# Nanobody design against spermidine N(1)-acetyltransferase from Piscirickettsia

Target sequence: MDIYIRGYESNDAEDLHRIFSQKSVYSNTFQLPTPSLDKIIAKYQQRLEHNNQYSFVAVDKQLDQVIGESTISIPDTLRRSHSASFGIIVDENYRGQGIGSLLTCHVIDFCFNWLGKIRIELEVYSQNQAAIALYEKHGFKIEGHCKNYALYQGKYTDGYLMAKLKED

Starting nanobody, numbered sequentially along the chain: QVQLQESGGGLVQAGGSLRLSCAASGSISSIYGMGWYRQAPGKEREFVAAIYRSGTTKYADSVKGRFTISRDNAKNTVYLQMNSLKPEDTAVYYCAVLNENDVANPYWGQGTQVTVSS

Predicted starting complex, target first:
């Protein structure tokens, strides 16, 4: 399977709406079920216009379909400008094919080597063991346990704050 | 589960035009979009154009400005208007139906030959 990463383009919103509509995807993010295409378009348009946000997509080269996404966010606060945060989504039909690792590696390289950041952060629900394992494999460590972090199917789930620090 | 009827291929001189059609029938409740792909001899199949359920369109860079995809919702038919054809456009053109529940496995048509003579 030939998969490559490129910058987000406006036409990608259709594929991202499809991915966010998947139960495993919206359940493990802040996305509400049954997402609006117009709201997804508006969200990513605002990200394109924001100087401190960088969105990337993973593409199935043969089908030219977006199958994953990550957005890097830089805080506007000067005393936190050494850090970045990010999230990842992957099409549930492409799970187990290394796409999450590809996106994570891209984020790490982009943040450390091209943005000059020394700290990369993320938040993940405590029940999302696959994502936690992915991030630990790439050197992220749990730094915080957030009780009742988010509503999940009528009950509150905990979340973890995870971070990777640039070594050397 | 989905049946695809492609038509409109043929032989045309460089600079000419062709219009491809693809009618979809059968169990179509999970259609995310419809598109066109092409495969030249000795090459891998490549994306040409797609139209999503929403009406949004997407084009490969090599065909932007020359090809137009459109849809007749009443007929479940997509069209590819191909203008300013070049010898490089010679290929078998495949209609594809994108299944929102398994986008890695589109439903494929049998293909229609497009030949552009110099």
């Amino acid at each position: 399977m030939d998969i490559y990463i490129r910058g987000y383009e406006s036409n990608d919103a259709e594929d991202l709406h499809r991915i966010f509509s998947q139960k495993s995807v919206y359940s493990n993010t802040f996305q509400l079920p049954t997402p609006s295409l117009d709201k997804i378009i508006a969200k990513y348009q605002q990200r394109l216009e924001h100087n401190n946000q960088y969105s990337f997509v993973a593409v199935d080269k043969q089908l030219d379909q977006v199958i994953g996404e990550s957005t890097i966010s830089i805080p506007d606060t000067l005393r936190r400008s050494h850090s970045a945060s990010f999230g990842i989504i992957v099409d549930e039909n492409y799970r187990g094919q290394g796409i999450g690792s590809l996106l994570t590696c891209h984020v790490i390289d982009f943040c450390f080597n091209w943005l000059g950041k020394i700290r990369i952060e993320l938040e993940v629900y405590s029940q999302n063991q696959a994502a936690i394992a992915l991030y630990e494999k790439h050197g992220f460590k749990i730094e915080g346990h957030c009780k009742n972090y988010a509503l999940y199917q009528g009950k509150y789930t905990d979340g973890y704050l995870m971070a990777k620090l640039k070594e050397d | 589960q989905v049946q695809l009827q492609e038509s409109g291929g043929g032989l045309v001189q460089a600079g000419g035009s062709l219009r491809l059609s693809c009618a979809a029938s059968g169990s179509i409740s999970s259609i995310y979009g419809m598109g066109w792909y092409r495969q030249a001899p000795g090459k891998e199949r490549e994306f040409v154009a797609a139209i999503y359920r929403s009406g949004t369109t997407k084009y490969a860079d090599s065909v932007k400005g020359r090809f137009t995809i459109s849809r007749d919702n009443a007929k479940n038919t997509v069209y590819l208007q191909m203008n300013s054809l070049k010898p490089e456009d010679t290929a078998v053109y495949y209609c594809a139906v994108l299944n929102e529940n398994d986008v890695a496995n589109p439903y494929w048509g049998q293909g229609t030959q497009v030949t552009v003579s110099s």

None of these binders has been made or assayed; all structures and binding effects are predictions.

## The target's Gln65 and Glu14

The first variant swaps Leu98→Met in CDR3, where the leucine only grazes the target's Gln65. The calculation strongly disfavors it, and the starting design remains the template. No reliable binding pose emerges, a loss that so faint a contact does not explain.

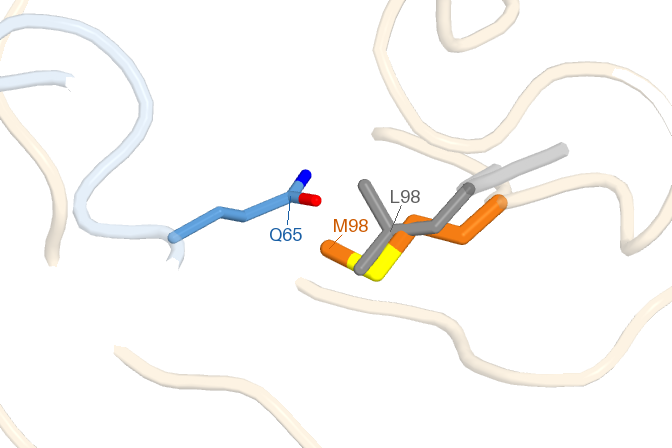
Leu98→Met near the target's Gln65, overlaid on the template's pose, with the old side chain gray, the new one orange and target residues blue. The close-ups each come from a single predicted structure, whose polar contacts are dashed; only those that persist from model to model count as bonds in the text.

In CDR2, Ser54→Gly and Thr56→Val come together. Both original residues hydrogen-bond to the target's Glu14, and Thr56 also rests against it. Predicted binding is sharply reduced, with no dependable pose. Removing both hydroxyls may leave the carboxylate short of partners, though neither swap can be blamed alone.

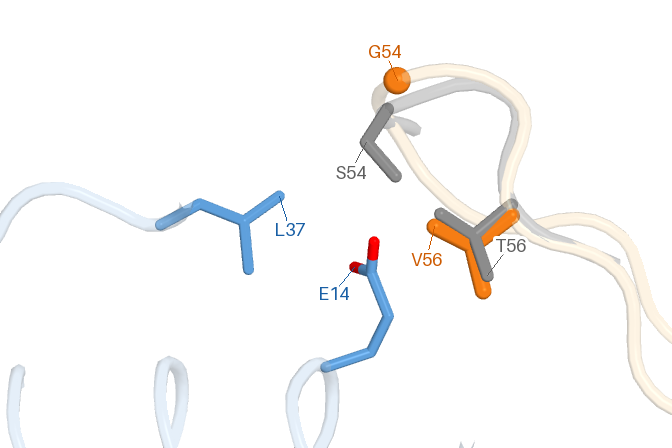
Ser54→Gly and Thr56→Val by the target's Glu14 and Leu37, overlaid on the template's pose.

Ser54→Lys is paired with Lys58→His. Besides the serine's bond to Glu14, this involves Lys58's salt bridge and backbone hydrogen bond with the target's Asp64. The variant is predicted to bind much worse and has no settled pose. Histidine, shorter and mostly neutral, is probably a poor stand-in at the salt bridge, but Lys54 could also be responsible.

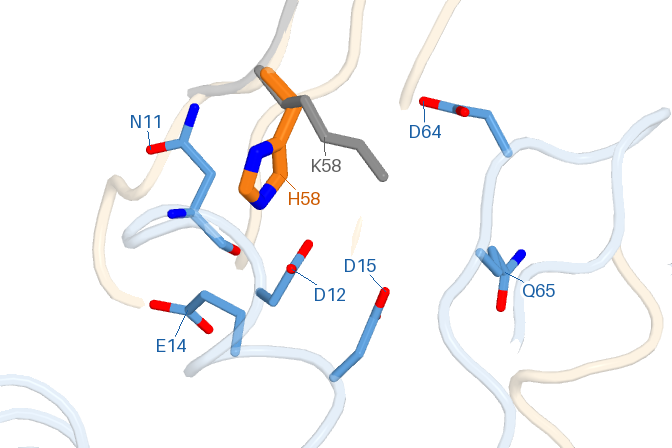
Lys58→His near the target's Asp12, Asp15 and Asp64, overlaid on the template's pose.

Tyr32→Phe alters a CDR1 residue that hydrogen-bonds to the target's Asp15 and to the backbone of Glu14 and Asp15, while leaning on Arg18. The swap is computed to be highly unfavorable, and the binder cannot be placed with confidence. Only the hydroxyl is removed, so its hydrogen bonding to this helix is likely essential.

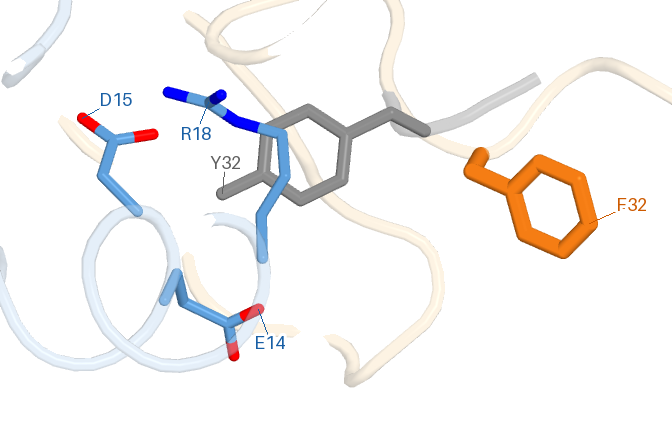
Tyr32→Phe at the target's Glu14, Asp15 and Arg18, overlaid on the template's pose.

## CDR3 and the Asn93 loop

Asn101→Gly changes a CDR3 residue whose backbone hydrogen-bonds to the target's Asn93. Predicted binding is reduced, and the pose becomes uncertain. Glycine can make the same backbone bond, so the cost may instead come from a more flexible loop.

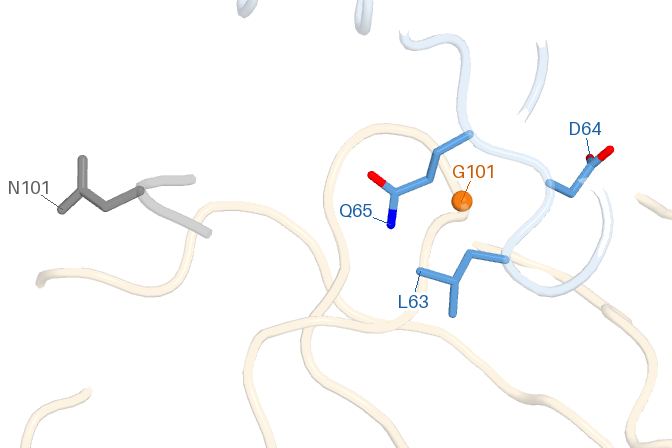
Asn101→Gly with the target's Leu63, Asp64 and Gln65, overlaid on the template's pose.

Asn99→Arg and Asp102→Asn also lie in CDR3, where Asn99 has no persistent target contact and Asp102 just brushes the target's Asn93. The pair is favored by the calculation, and this variant becomes the template. Arg99 still has no stable partner, and Asn102 stays at the edge of Asn93. Both swaps make the binder more positive, which may suit this acidic surface, but their contributions cannot be separated.

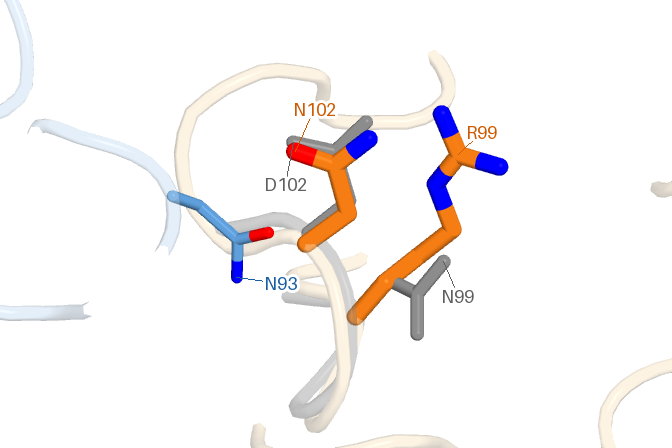
Asn99→Arg and Asp102→Asn, with the target's Asn93.

The next variant combines Tyr52→Val in CDR2 with Asn102→Tyr. Tyr52 lies against the target's Glu14, while Asn102 hardly reaches Asn93. It is predicted to bind far worse, and no convincing pose is found. Lost aromatic packing or added bulk in CDR3 could each account for this.

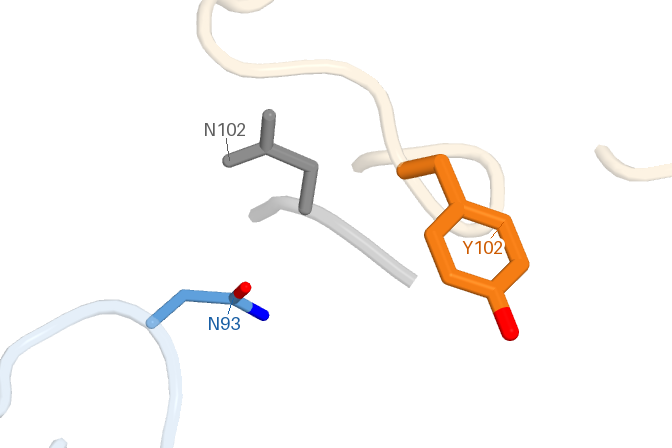
Asn102→Tyr beside the target's Asn93, overlaid on the template's pose.

## The helix face and its neighbors

Tyr32→Leu replaces the side chain that hydrogen-bonds at the target's Glu14 and Asp15 and packs against Glu14 and Arg18. The calculation heavily disfavors it and yields no reliable pose. As with phenylalanine, a purely hydrophobic group seems unable to satisfy this polar site.

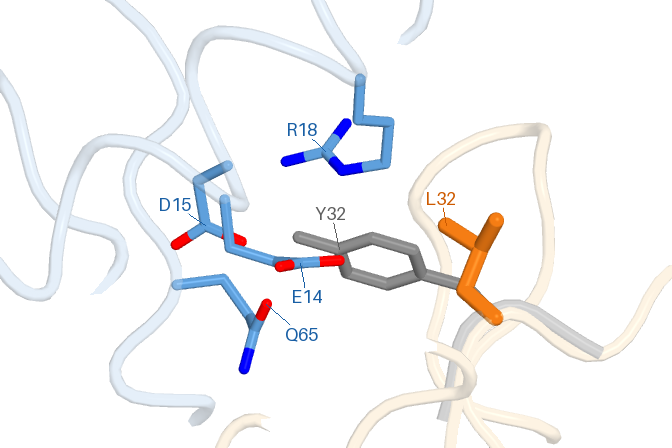
Tyr32→Leu near the target's Glu14, Asp15, Arg18 and Gln65, overlaid on the template's pose.

Ser54→Leu changes one of CDR2's hydrogen-bonding partners for the target's Glu14. Predicted binding is improved, and the swap joins the template. Leu54 bonds to Glu14 through its own backbone and packs against the target's Glu14 and Leu37. The binder's Arg53 and Thr56 also gain backbone bonds to Glu14, and Thr56 now meets the target's Asn11.

Elsewhere, the binder's Lys58 loses its bonds to the target's Asp64, and its Glu44 no longer sits near the like-charged target Asp2. The benefit probably comes from added hydrophobic contact while backbone groups take over the serine's role.

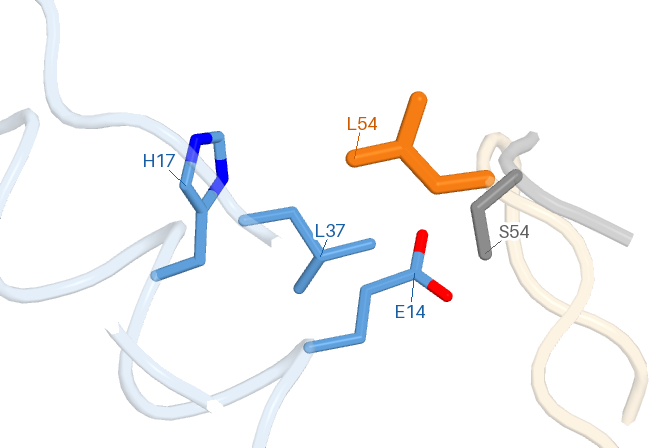
Ser54→Leu among the target's Glu14, His17 and Leu37.

Asn101→Val revisits the CDR3 backbone bond to the target's Asn93. This is computed to be very unfavorable, leaving no trustworthy pose. A β-branched side chain may restrict the backbone shape this loop needs.

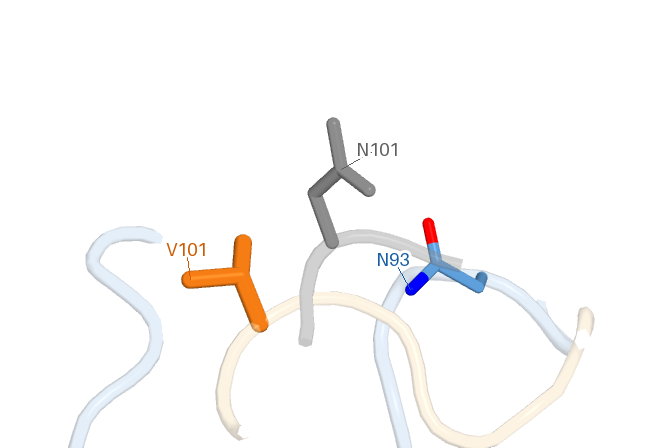
Asn101→Val beside the target's Asn93.

Gly33→Asn adds a side chain at a CDR1 position with no lasting target contact. The variant is predicted to bind better and becomes the template. Asn33 hydrogen-bonds to the target's Gln65, while the binder's Tyr52 gives up its own bond to Gln65 to bond with and pack against the target's Asp15. The binder's Leu98 also settles against Gln65. The new amide appears to satisfy the glutamine and free the tyrosine for the helix.

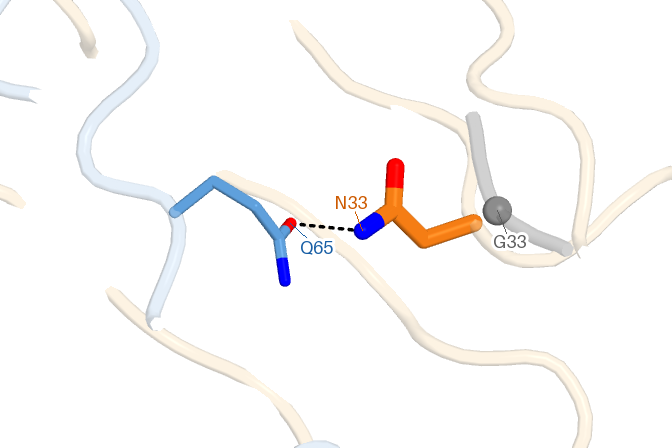
Gly33→Asn facing the target's Gln65.

## CDR3 and the Leu63–Gln65 segment

Leu98→Phe enlarges the residue now resting on the target's Gln65. The swap is disfavored by the calculation. Phe98 contacts the target's Leu63 instead, suggesting that the rigid ring cannot keep the fit against Gln65.

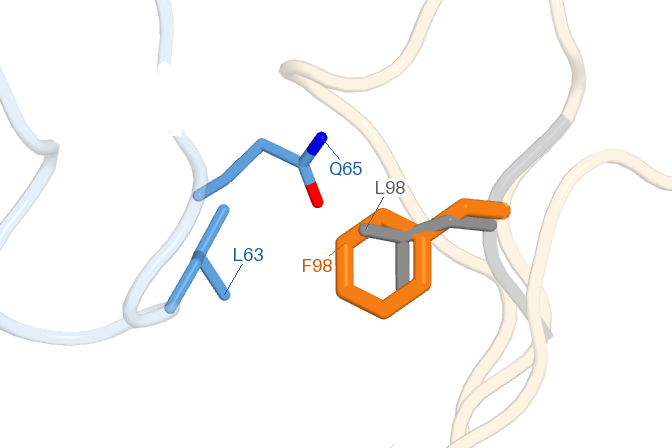
Leu98→Phe with the target's Leu63 and Gln65.

Asn101→Gly returns on a template where Asn101 barely reaches the target's Asn93. Predicted binding is essentially unchanged, so Asn101 stays. Gly101 makes a backbone bond to Asn93 without evident benefit. The earlier penalty apparently depended on the surrounding sequence.

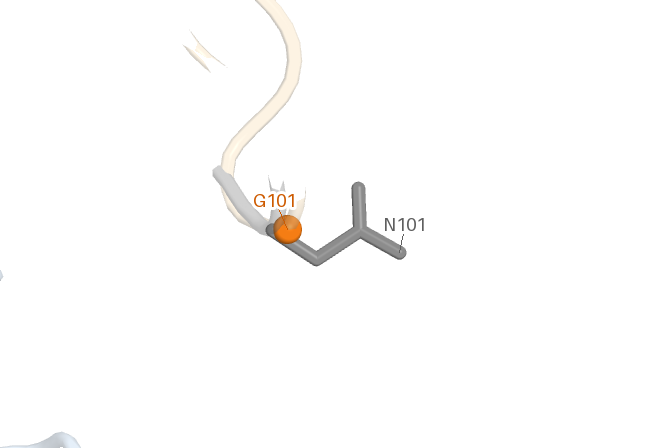
Asn101→Gly, with no target residue close enough to draw.

Leu98→Met and Asn101→Gly are then combined, changing the packing on the target's Gln65 and the faint contact with Asn93. The pair is computed to be about neutral and is not kept. Met98 touches both the target's Leu63 and Gln65, while Gly101 only skims Asn93. The flexible methionine seems to preserve the contact that phenylalanine loses.

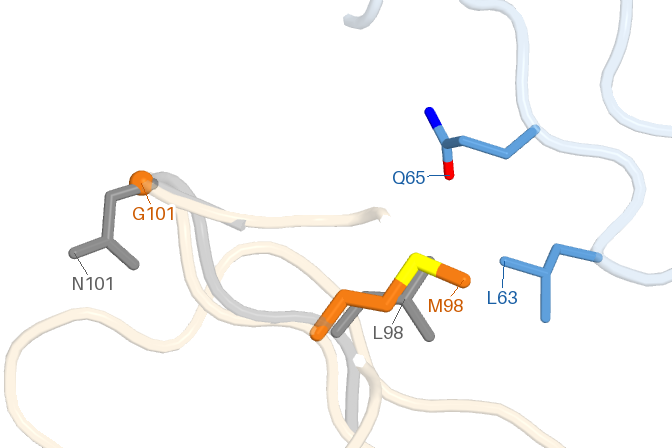
Leu98→Met and Asn101→Gly, with the target's Leu63 and Gln65.

Leu98→Met alone again replaces the leucine lying against the target's Gln65. The variant is predicted to bind about as well as the template, which keeps leucine. Met98 spans Leu63 and Gln65, and the binder's Glu100 now touches the target's Arg18. This swap was very costly in the starting design, so the intervening changes may have made the interface more forgiving.

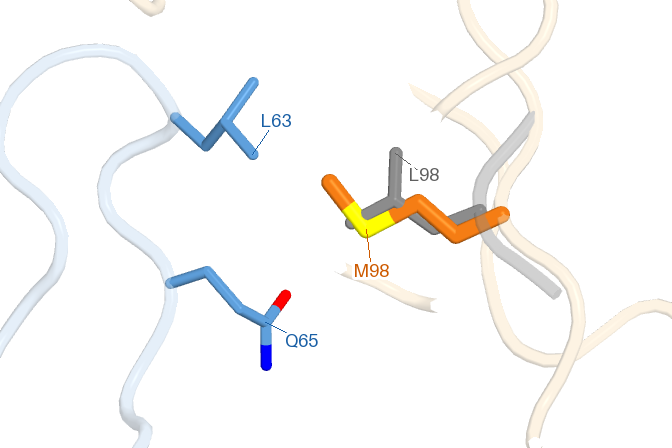
Leu98→Met by the target's Leu63 and Gln65.

Arg99→Ser changes a CDR3 residue with no consistent target partner. Predicted binding is greatly reduced. Ser99 has no partner either, so direct contacts offer no explanation. Arginine may contribute long-range attraction or help hold the loop's shape.

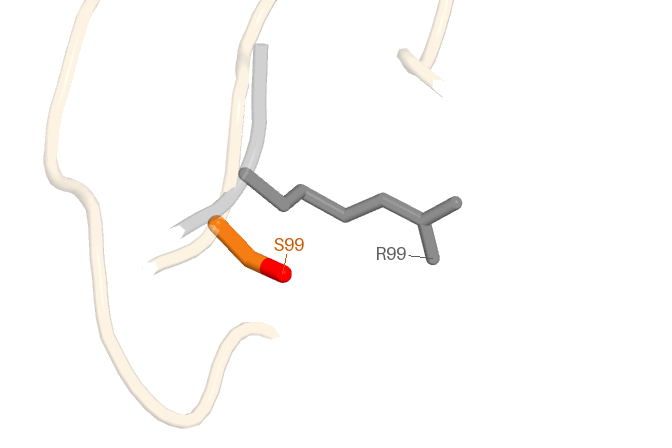
Arg99→Ser, with no target residue near enough to show.

## CDR2 at Asn11 and Glu14

Thr56→Lys replaces a residue that packs against the target's Asn11 and Glu14 and bonds to Glu14 through both side chain and backbone. The calculation strongly disfavors it, and no clear pose remains. Despite the attractive charge, a long lysine probably cannot reproduce threonine's close fit.

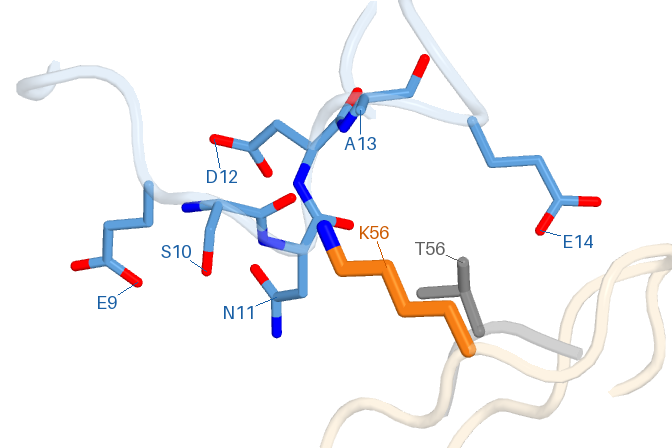
Thr56→Lys near the target's Asn11, Asp12 and Glu14, overlaid on the template's pose.

Thr56→His is combined with Asn101→Thr, altering those same CDR2 contacts and the marginal one with the target's Asn93. The variant is predicted to bind much worse. His56 keeps only the Asn11 contact, and Thr101 forms a backbone bond to Asn93. The binder also loses Leu54's backbone bond to Glu14 and Asn33's bond to Gln65. Disruption around Glu14 is a plausible cause, although neither swap is isolated.

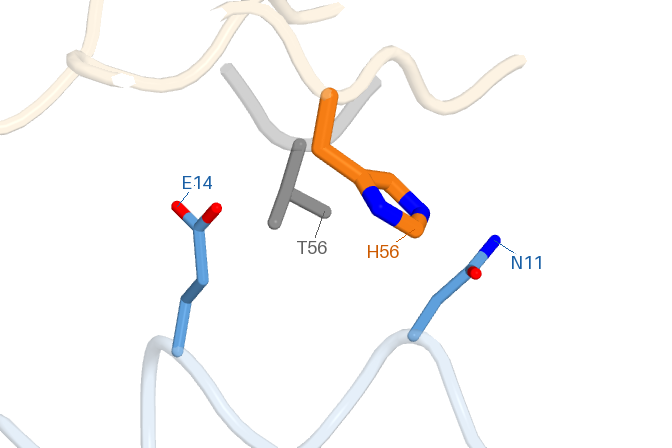
Thr56→His at the target's Asn11 and Glu14.

## What the target wants

The best design carries Gly33→Asn, Ser54→Leu, Asn99→Arg and Asp102→Asn. It has a confidently modelled interface and is predicted to bind far better than the starting nanobody.

Final sequence: QVQLQESGGGLVQAGGSLRLSCAASGSISSIYNMGWYRQAPGKEREFVAAIYRLGTTKYADSVKGRFTISRDNAKNTVYLQMNSLKPEDTAVYYCAVLRENNVANPYWGQGTQVTVSS

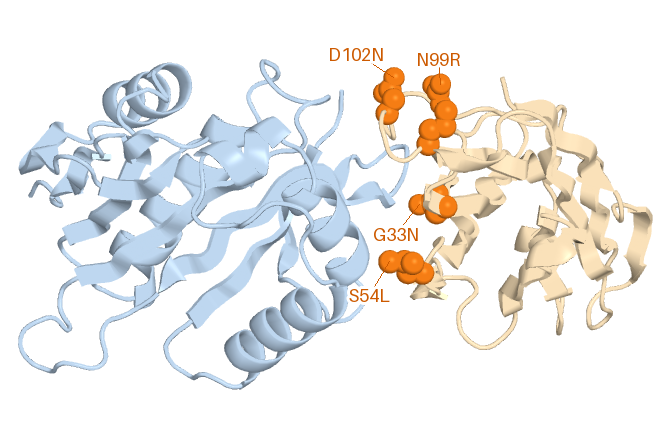
The final complex, with the target pale blue, the binder pale orange and the changed side chains as orange spheres.

The predictions favor a binder anchored on the target's Glu14 and Asp15. That means tyrosine with its hydroxyl at binder position 32, compact threonine at 56, and leucine at 54 to reach the target's Leu37. The binder's Tyr52 and Lys58 complete this patch, the lysine now forming salt bridges with the target's Asp12 and Asp15, though it sits near the like-charged Arg6. Neither was varied alone.

At the target's Gln65, the calculations favor an amide at binder position 33 and leucine at 98, with methionine tolerated in the improved template. The binder's Tyr37, Pro106 and Trp108 cover the target's Leu63, Phe47 lies on the target's Asp64, and Val103 and Ala104 meet its Arg18 and Tyr94, respectively; none of these was varied.

Arginine is preferred at binder position 99 even without a direct contact. The predictions argue against removing the Tyr32 hydroxyl, putting a long side chain at 56, or placing phenylalanine at 98 or valine at 101.